# Substitutions in a minibinder against an archaeal NAD(P)H dehydrogenase (quinone)

A tryptophan, the only one in the target sequence, marks the binding site on this archaeal NAD(P)H dehydrogenase (quinone). The site also takes in neighbouring loops and the C-terminal strand. All structures and outcomes here are computed rather than measured, with each effect drawn from a comparison of predicted interfaces.

Target sequence: MVDKKILITYASSTGSTEKLAQIIAEGIKKVDGVSFEMKRAKDIRPDDVASANGYAFGSHSASEYMDGEIKNLFEGLSSVKEKMSGKPVLLFTTGQGKQAAALASMEKLVAVFNPGWIKPGLAVKGMPGESDKANAIEMGEKLADAVKKTQKPTYIVA

Starting binder: SKRLIQIYWDIETEKYVFRINDAPPVLIKGPGPDTEAMLAAVDKVRGLLTPEEYAMLREAVKENQ

Backbone model:
């Protein structure tokens, strides 16, 4: 029985970013007891984020920055901020030279949620090649291993 | 007034992170995220909690099994 779930979400339906998400999922599949759901960023609701045990957030680069759809997602998550604390997060980007800068832009926004970072993030030039594939599978597996060990954030209001 | 009190295991730094509202966190060393270890971490910061807050936080940790 699977009782832990990873939300894989990404901005833009570019072939490269979607492919990288699929390869990360291949790594996740290697870990028993963890499942995943892939959705485009525009289709994510706060409850999807609150109920997940860990995350892979991805974007193509837009002039050294994350795509607007993923940025809008992050800005809409204030209502579930405390439900994200400590949960594993892997970030990934693709681009034609600016993918590392885009990754850094996502790190800044996601940091406000106090994530358990899975590092390094993945910044891939163009369509993932063989070394990119090997790295992405490894990081997907690492994310899933961390998710198996993660408990829900514990908080009270008192 | 009421306070938001959190504790969680940070997998990157391998420490418990204890927070009251937006104050700087207290970082606590420990063996990992299991319930018993988390309860021990709560006990280390007991002096920062009222008796009610302490009891509530320990119950919340137990419920996260």
């Amino acid at each position: 029985m699977v009782d832990k779930k990873i939300l894989i979400t990404y901005a833009s339906s570019t072939g490269s970013t979607e492919k990288l998400a699929q390869i990360i999922a291949e790594g996740i599949k290697k870990v028993d007891g963890v499942s995943f759901e892939m959705k485009r960023a525009k289709d994510i609701r706060p409850d999807d984020v609150a109920s997940a045990n860990g995350y892979a957030f991805g974007s193509h680069s837009a002039s050294e920055y994350m795509d607007g759809e993923i940025k809008n997602l992050f800005e809409g998550l204030s209502s579930v901020k405390e439900k994200m604390s400590g949960k594993p997060v892997l970030l990934f980007t693709t681009g034609q030279g600016k993918q590392a800068a885009a990754l850094a832009s996502m790190e800044k926004l996601v940091a406000v949620f106090n994530p358990g970072w899975i590092k390094p993030g993945l910044a891939v030039k163009g369509m993932p090649g063989e070394s990119d594939k090997a790295n992405a599978i490894e990081m997907g597996e690492k994310l899933a291993d961390a998710v198996k060990k993660t408990q829900k954030p514990t908080y009270i209001v008192a | 007034s009421k306070r938001l009190i959190q504790i969680y295991w940070d997998i990157e730094t391998e420490k418990y992170v204890f927070r009251i509202n937006d104050a700087p966190p207290v970082l606590i060393k420990g063996p990992g995220p299991d319930t018993e270890a988390m309860l021990a971490a709560v006990d280390k910061v007991r002096g920062l909690l009222t008796p009610e807050e302490y009891a509530m936080l320990r119950e919340a940790v137990k419920e996260n099994q």

The binder has 65 residues, so all higher numbers belong to the target. Its first strand pairs with the target's last, through backbone hydrogen bonds from Arg3, Ile5 and Ile7 to Ala158, Ile156 and Thr154, respectively. Each round tests a substitution against the baseline, the best design so far.

## Round 1: glutamine 6 to leucine

Changing glutamine 6 to leucine likely makes the binder much tighter. This first-strand residue trades a hydrogen bond to target Ser85 for packing against it, and still rests on Tyr155, suggesting that the patch suits a nonpolar side chain. Elsewhere, binder Tyr16, Asp34 and Met38 engage target Gln151, while Arg19 and Pro33 lose hydrogen bonds. Leu6 is carried forward.

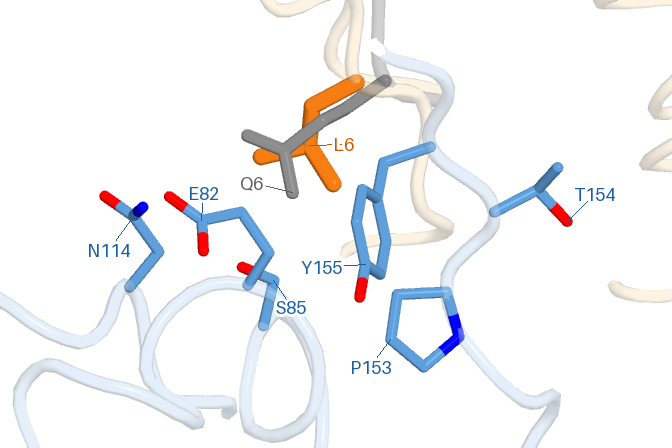
Glutamine 6 (gray) to leucine (orange), with target residues including Glu82, Ser85 and Tyr155 in blue. In every panel, a dashed line is a polar contact in that particular model; some don't hold up in repeat predictions, and the text doesn't count them.

## Round 2: aspartate 34 to asparagine

Substituting aspartate 34 to asparagine improves predicted binding. This loop residue keeps its backbone hydrogen bond to target Gln151, so its own contacts do not explain the gain. New packing of binder Ile7 against Thr154 and Tyr16 against Gln151 may contribute. Asn34 joins the baseline.

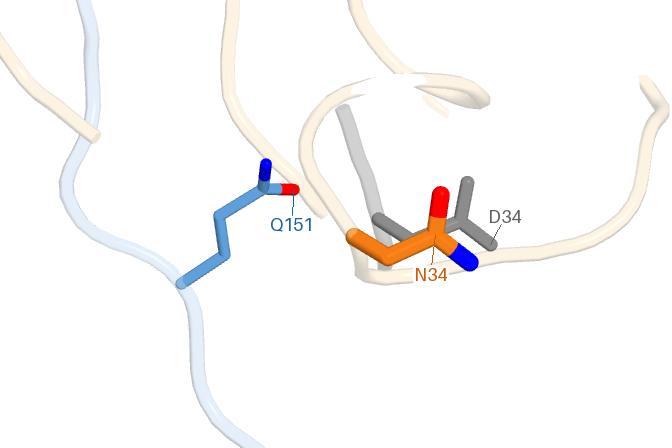
Aspartate 34 to asparagine, beside target Gln151.

## Round 3: glutamate 12 to isoleucine

Following the change of glutamate 12 to isoleucine, the binder is expected to hold the target less tightly. This loop position shifts from target Trp117 to Gly116, which probably offers a poorer packing surface. Glu12 stays.

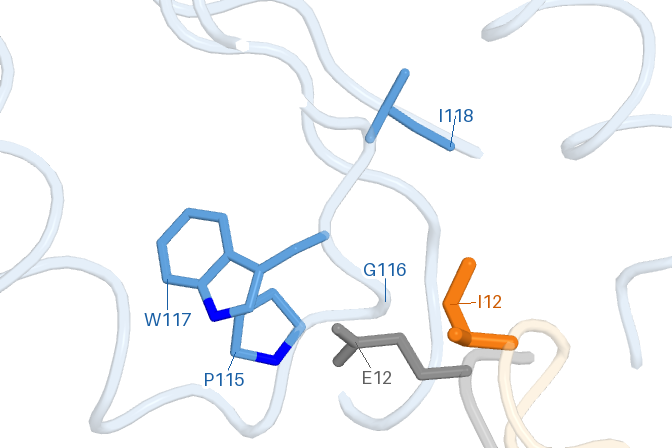
Glutamate 12 to isoleucine, near target Gly116 and Trp117.

## Round 4: aspartate 10 to asparagine

With aspartate 10 to asparagine, computed binding comes out stronger than for the baseline. The first-strand aspartate has no stable target contact, whereas asparagine grazes Gly86, Asn114, Pro115 and Gly116. Binder Ile11 gains a backbone hydrogen bond to Gly86, and Leu6 moves from Ser85 to Glu82. A neutral amide may settle against these target loops more easily than a carboxylate. Asn10 is kept.

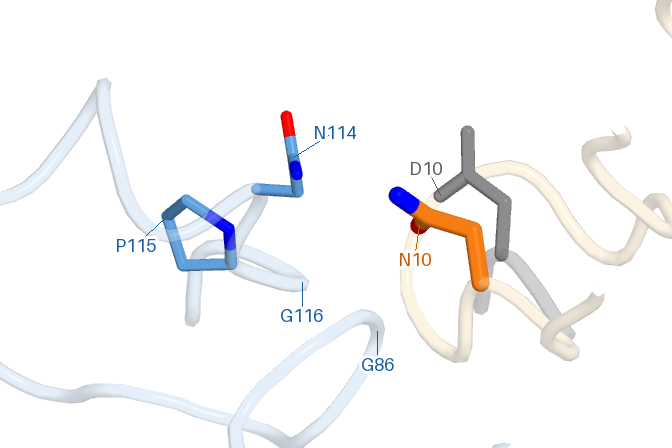
Aspartate 10 to asparagine, with target Gly86, Asn114, Pro115 and Gly116.

## Round 5: tyrosine 16 to phenylalanine

In the model, tyrosine 16 to phenylalanine renders the binder far less sticky toward the target. Without its hydroxyl, this second-strand ring loses its hydrogen bond to target Gln151 and most of its packing there. The Ile11 bond to Gly86 also goes, so the hydroxyl may steady the wider interface. Tyr16 stays.

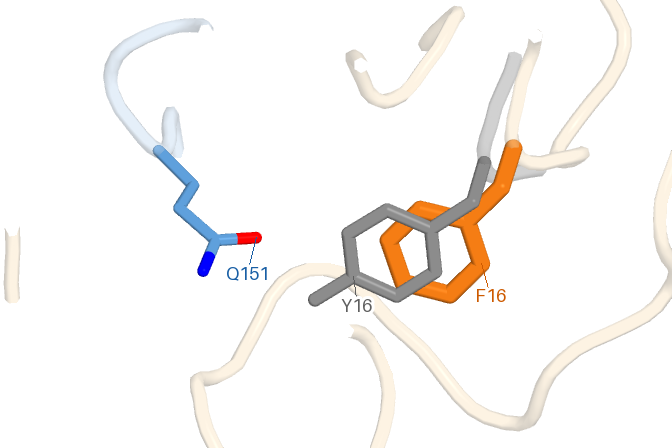
Tyrosine 16 to phenylalanine, beside target Gln151.

## Round 6: lysine 2 to proline

The sequence containing lysine 2 to proline is predicted to bind more loosely. Lysine, just ahead of the first strand, lies against target Val157 and Ala158. Proline only brushes them, probably because its short ring lacks the reach. Lys2 is retained.

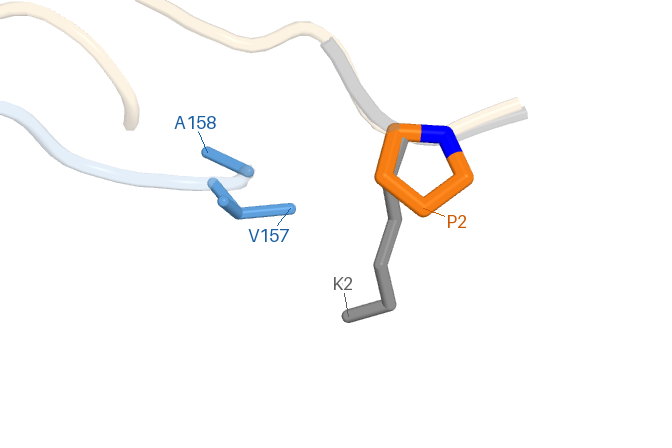
Lysine 2 to proline, with target Val157 and Ala158.

## Round 7: methionine 38 to glutamate

Changing methionine 38 to glutamate likely makes the binder looser. This first-helix position still packs against target Gln151 and adds hydrogen bonds to it and Thr154, but binder Ile11 loses its Gly86 bond and Ala146 contact. Those losses, or the cost of partly burying a charge, may outweigh the new bonds. Met38 stays.

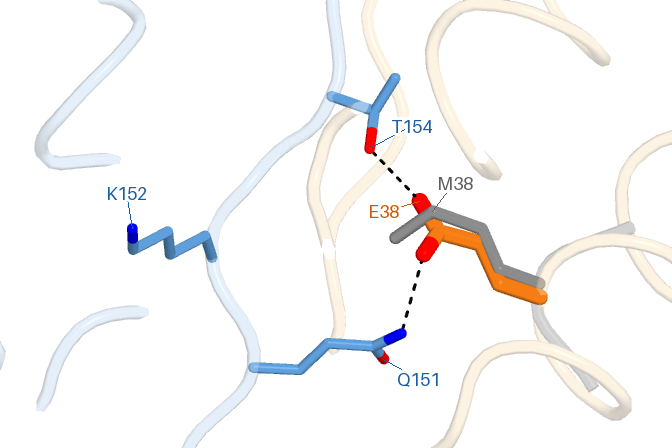
Methionine 38 to glutamate, with target Gln151, Lys152 and Thr154.

## Round 8: tyrosine 8 to isoleucine

Substituting tyrosine 8 to isoleucine greatly weakens predicted binding. The first-strand tyrosine spans target Ser85, Gly86, Asn114 and Pro153, which a smaller side chain probably cannot do. The variant cannot be placed reliably on the target, so its contacts are unknown. The baseline stands.

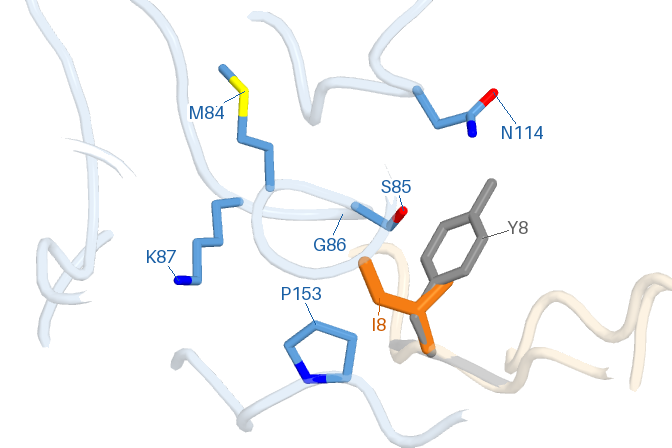
Tyrosine 8 to isoleucine, laid onto the earlier design's pose, near target Ser85, Gly86, Asn114 and Pro153.

## Round 9: tryptophan 9 to glutamate

Following the change of tryptophan 9 to glutamate, the binder is expected to hold much less tightly. The first-strand tryptophan only skims target Ser85, Gly86, Lys149 and Gln151. Glutamate gains a hydrogen bond to Gln151, but binder Ile11 loses Gly86, Ala146 and Lys149, suggesting that the large ring supports the adjoining loop. Trp9 stays.

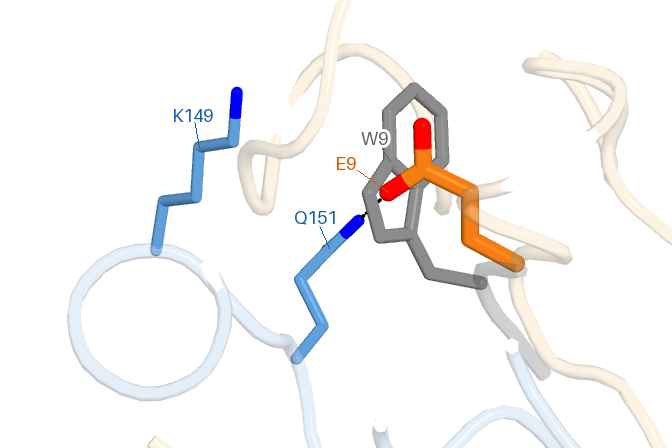
Tryptophan 9 to glutamate, with target Lys149 and Gln151.

## Round 10: isoleucine 11 to proline

With isoleucine 11 to proline, modelled binding comes out far weaker. This loop position loses its backbone hydrogen bond to target Gly86, consistent with proline's lack of an amide hydrogen. Proline touches Gly86 and Gly116 but gives up Pro88, Ala146 and Lys149. It is not kept.

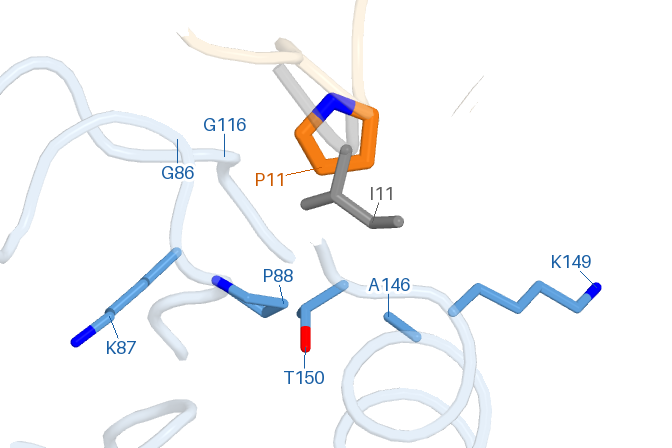
Isoleucine 11 to proline, among target Gly86, Pro88, Gly116, Ala146 and Lys149.

## Round 11: glutamate 12 to aspartate

In the prediction, glutamate 12 to aspartate renders the binder much less sticky. Aspartate still meets target Gly116 and Trp117 but loses the hydrogen bond to the Trp117 backbone, and binder Ile11 loses its Gly86 bond. Since the charge is unchanged, length appears to matter. Glu12 remains.

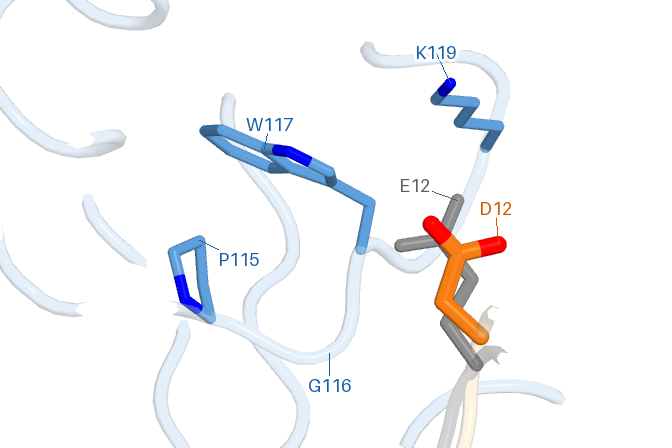
Glutamate 12 to aspartate, with target Gly116, Trp117 and Lys119.

## Round 12: glutamine 65 to isoleucine

The sequence containing glutamine 65 to isoleucine is predicted to bind about as tightly as the baseline. The binder's terminal glutamine hydrogen bonds to target Gln151, Thr154 and the Lys152 backbone, while isoleucine makes no lasting contact. Such bonds may be worth little at a mobile chain end. Gln65 stays.

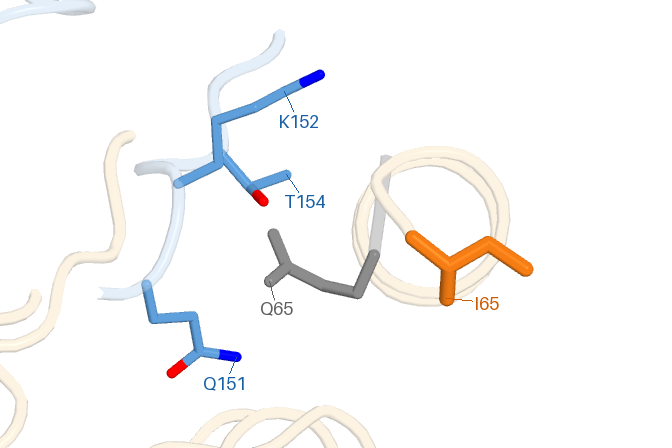
Glutamine 65 to isoleucine, near target Gln151, Lys152 and Thr154.

## Round 13: isoleucine 5 to phenylalanine

Changing isoleucine 5 to phenylalanine likely leaves the binder neither tighter nor looser. The ring adds contact with target Ala158, while binder Asn64 loses a hydrogen bond to Lys152. Backbone pairing and packing with Ile156 persist and may be what this strand position chiefly needs. Ile5 is retained.

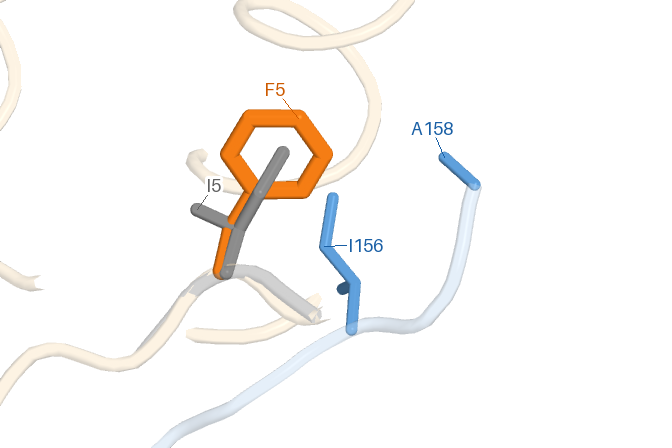
Isoleucine 5 to phenylalanine, with target Ile156 and Ala158.

## Round 14: glutamate 12 to tryptophan

Substituting glutamate 12 to tryptophan sharply weakens computed binding. The ring adds contacts with target Pro88 and Ile118 but forfeits the Trp117 backbone bond. Binder Ile11 loses Gly86, Pro88 and Gly116, as though crowded out by its bulky neighbour. The baseline is unchanged.

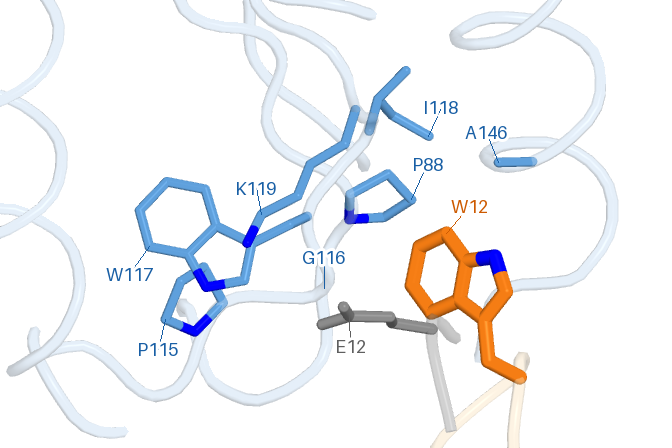
Glutamate 12 to tryptophan, among target Pro88, Gly116, Trp117 and Ile118.

## Round 15: glutamate 12 to glutamine

Following the change of glutamate 12 to glutamine, the binder is expected to bind less tightly. Glutamine preserves the packing and hydrogen bond with target Trp117 but leaves Gly116, and binder Ile11 loses Gly86 and Pro88. The lengths are similar, so the charge probably matters too. Glu12 stays.

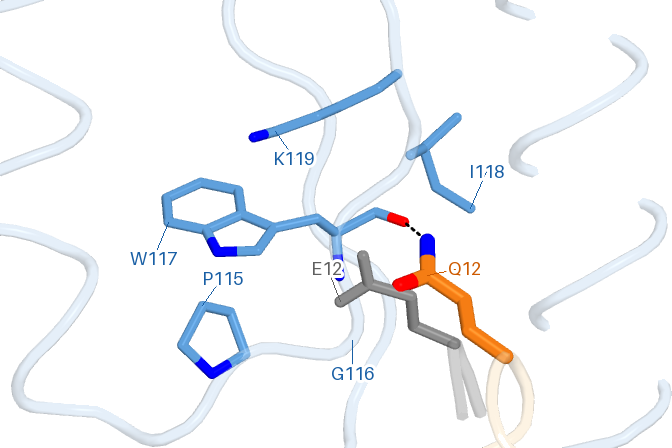
Glutamate 12 to glutamine, with target Gly116, Trp117 and Lys119.

## Round 16: isoleucine 11 to valine

With isoleucine 11 to valine, predicted binding comes out stronger. Valine keeps the backbone bond to target Gly86 and the packing with Pro88, Gly116, Ala146 and Lys149. Binder Asn10 gains a hydrogen bond to the Pro115 backbone and Glu12 a salt bridge to Lys119, so the smaller side chain may let the loop seat better. Val11 joins the baseline.

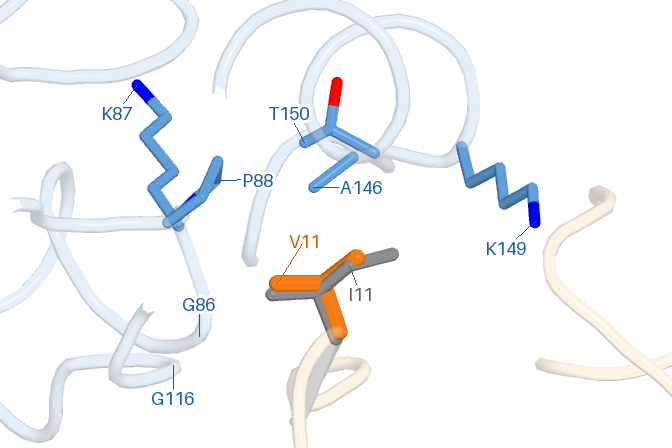
Isoleucine 11 to valine, among target Gly86, Pro88, Gly116, Ala146 and Lys149.

## Round 17: glutamine 65 to methionine

In the model, glutamine 65 to methionine renders the binder about as sticky as before. The hydrogen bonds to target Gln151, Lys152 and Thr154 vanish with no stable replacement, again suggesting that the terminal side chain contributes little. Gln65 remains.

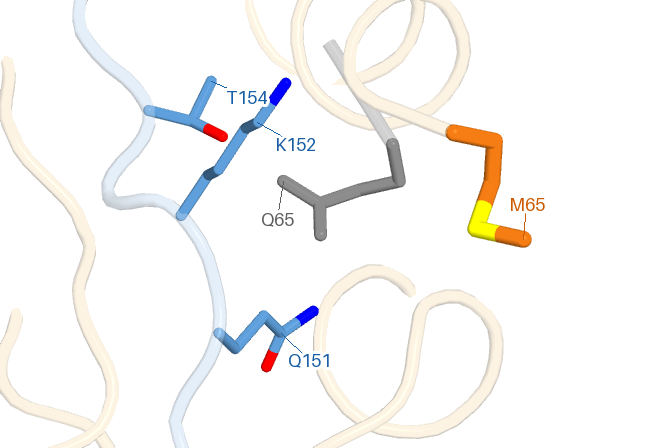
Glutamine 65 to methionine, near target Gln151, Lys152 and Thr154.

## Round 18: tyrosine 8 to isoleucine

The sequence containing tyrosine 8 to isoleucine, now built on the Val11 baseline, is predicted to bind far more loosely. Isoleucine reaches target Ser85 and Pro153 but not Gly86 or Asn114. Binder Val11 slips from Ala146 and Lys149 to Thr150, and Glu12 loses its salt bridge. The tyrosine, which apparently bridges the target's loops, stays.

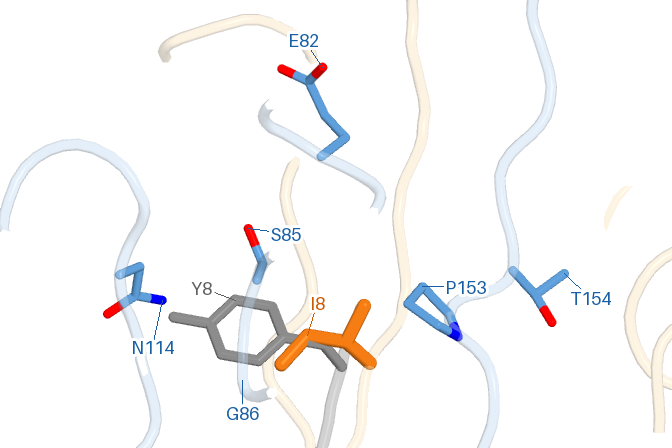
Tyrosine 8 to isoleucine, with target Ser85, Gly86, Asn114 and Pro153.

## Round 19: tryptophan 9 to histidine

Changing tryptophan 9 to histidine likely makes the binder looser. Histidine keeps only glancing contact with target Gly86 and Gln151, while binder Val11 loses Lys149 and Glu12 loses its bridge to Lys119. A smaller ring may supply only part of tryptophan's support for the loop. Trp9 is retained.

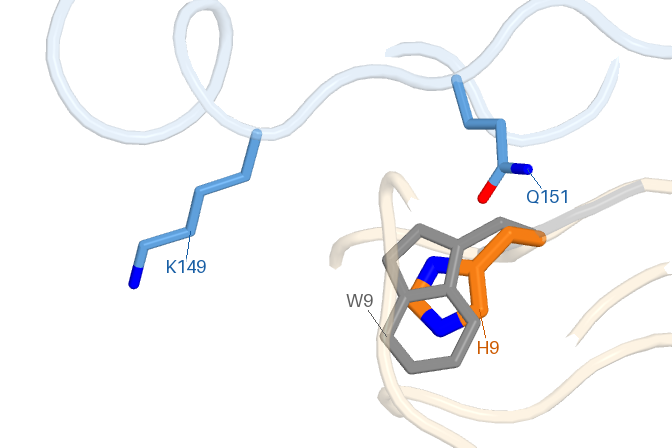
Tryptophan 9 to histidine, with target Lys149 and Gln151.

## The final design

The best design, from round 16, combines glutamine 6 to leucine, aspartate 10 to asparagine, isoleucine 11 to valine and aspartate 34 to asparagine. It is predicted to bind far more tightly than the start, and its interface is modelled with confidence.

Final binder: SKRLILIYWNVETEKYVFRINDAPPVLIKGPGPNTEAMLAAVDKVRGLLTPEEYAMLREAVKENQ

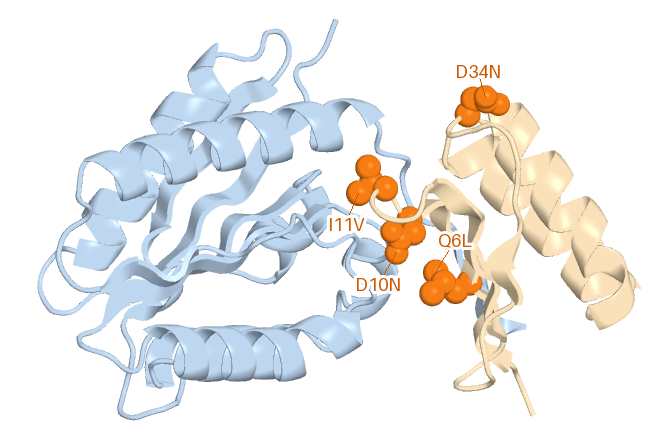
The final complex, with the target pale blue, the binder pale orange and side chains that differ from the start as orange spheres.

## What the target wants from a binder

The predictions favor a strand that pairs with the target's C-terminus through binder positions 3, 5 and 7, carrying nonpolar leucine at 6 and large aromatics at 8 and 9. Beyond these, they favor a neutral amide at 10, a small branched residue at 11 whose backbone bonds to target Gly86, and glutamate at 12, with the length and charge to engage Trp117 and Lys119. Around target Gln151, they prefer a tyrosine hydroxyl at 16, asparagine at 34 and methionine at 38.

Position 5 tolerates phenylalanine, and position 65 isoleucine or methionine, without predicted gain. The predictions disfavor proline at 2 or 11, acidic residues at 9, 10, 34 or 38, and smaller side chains at 8 or 9. They also disfavor new contacts that come at the expense of position 11's hold on the target.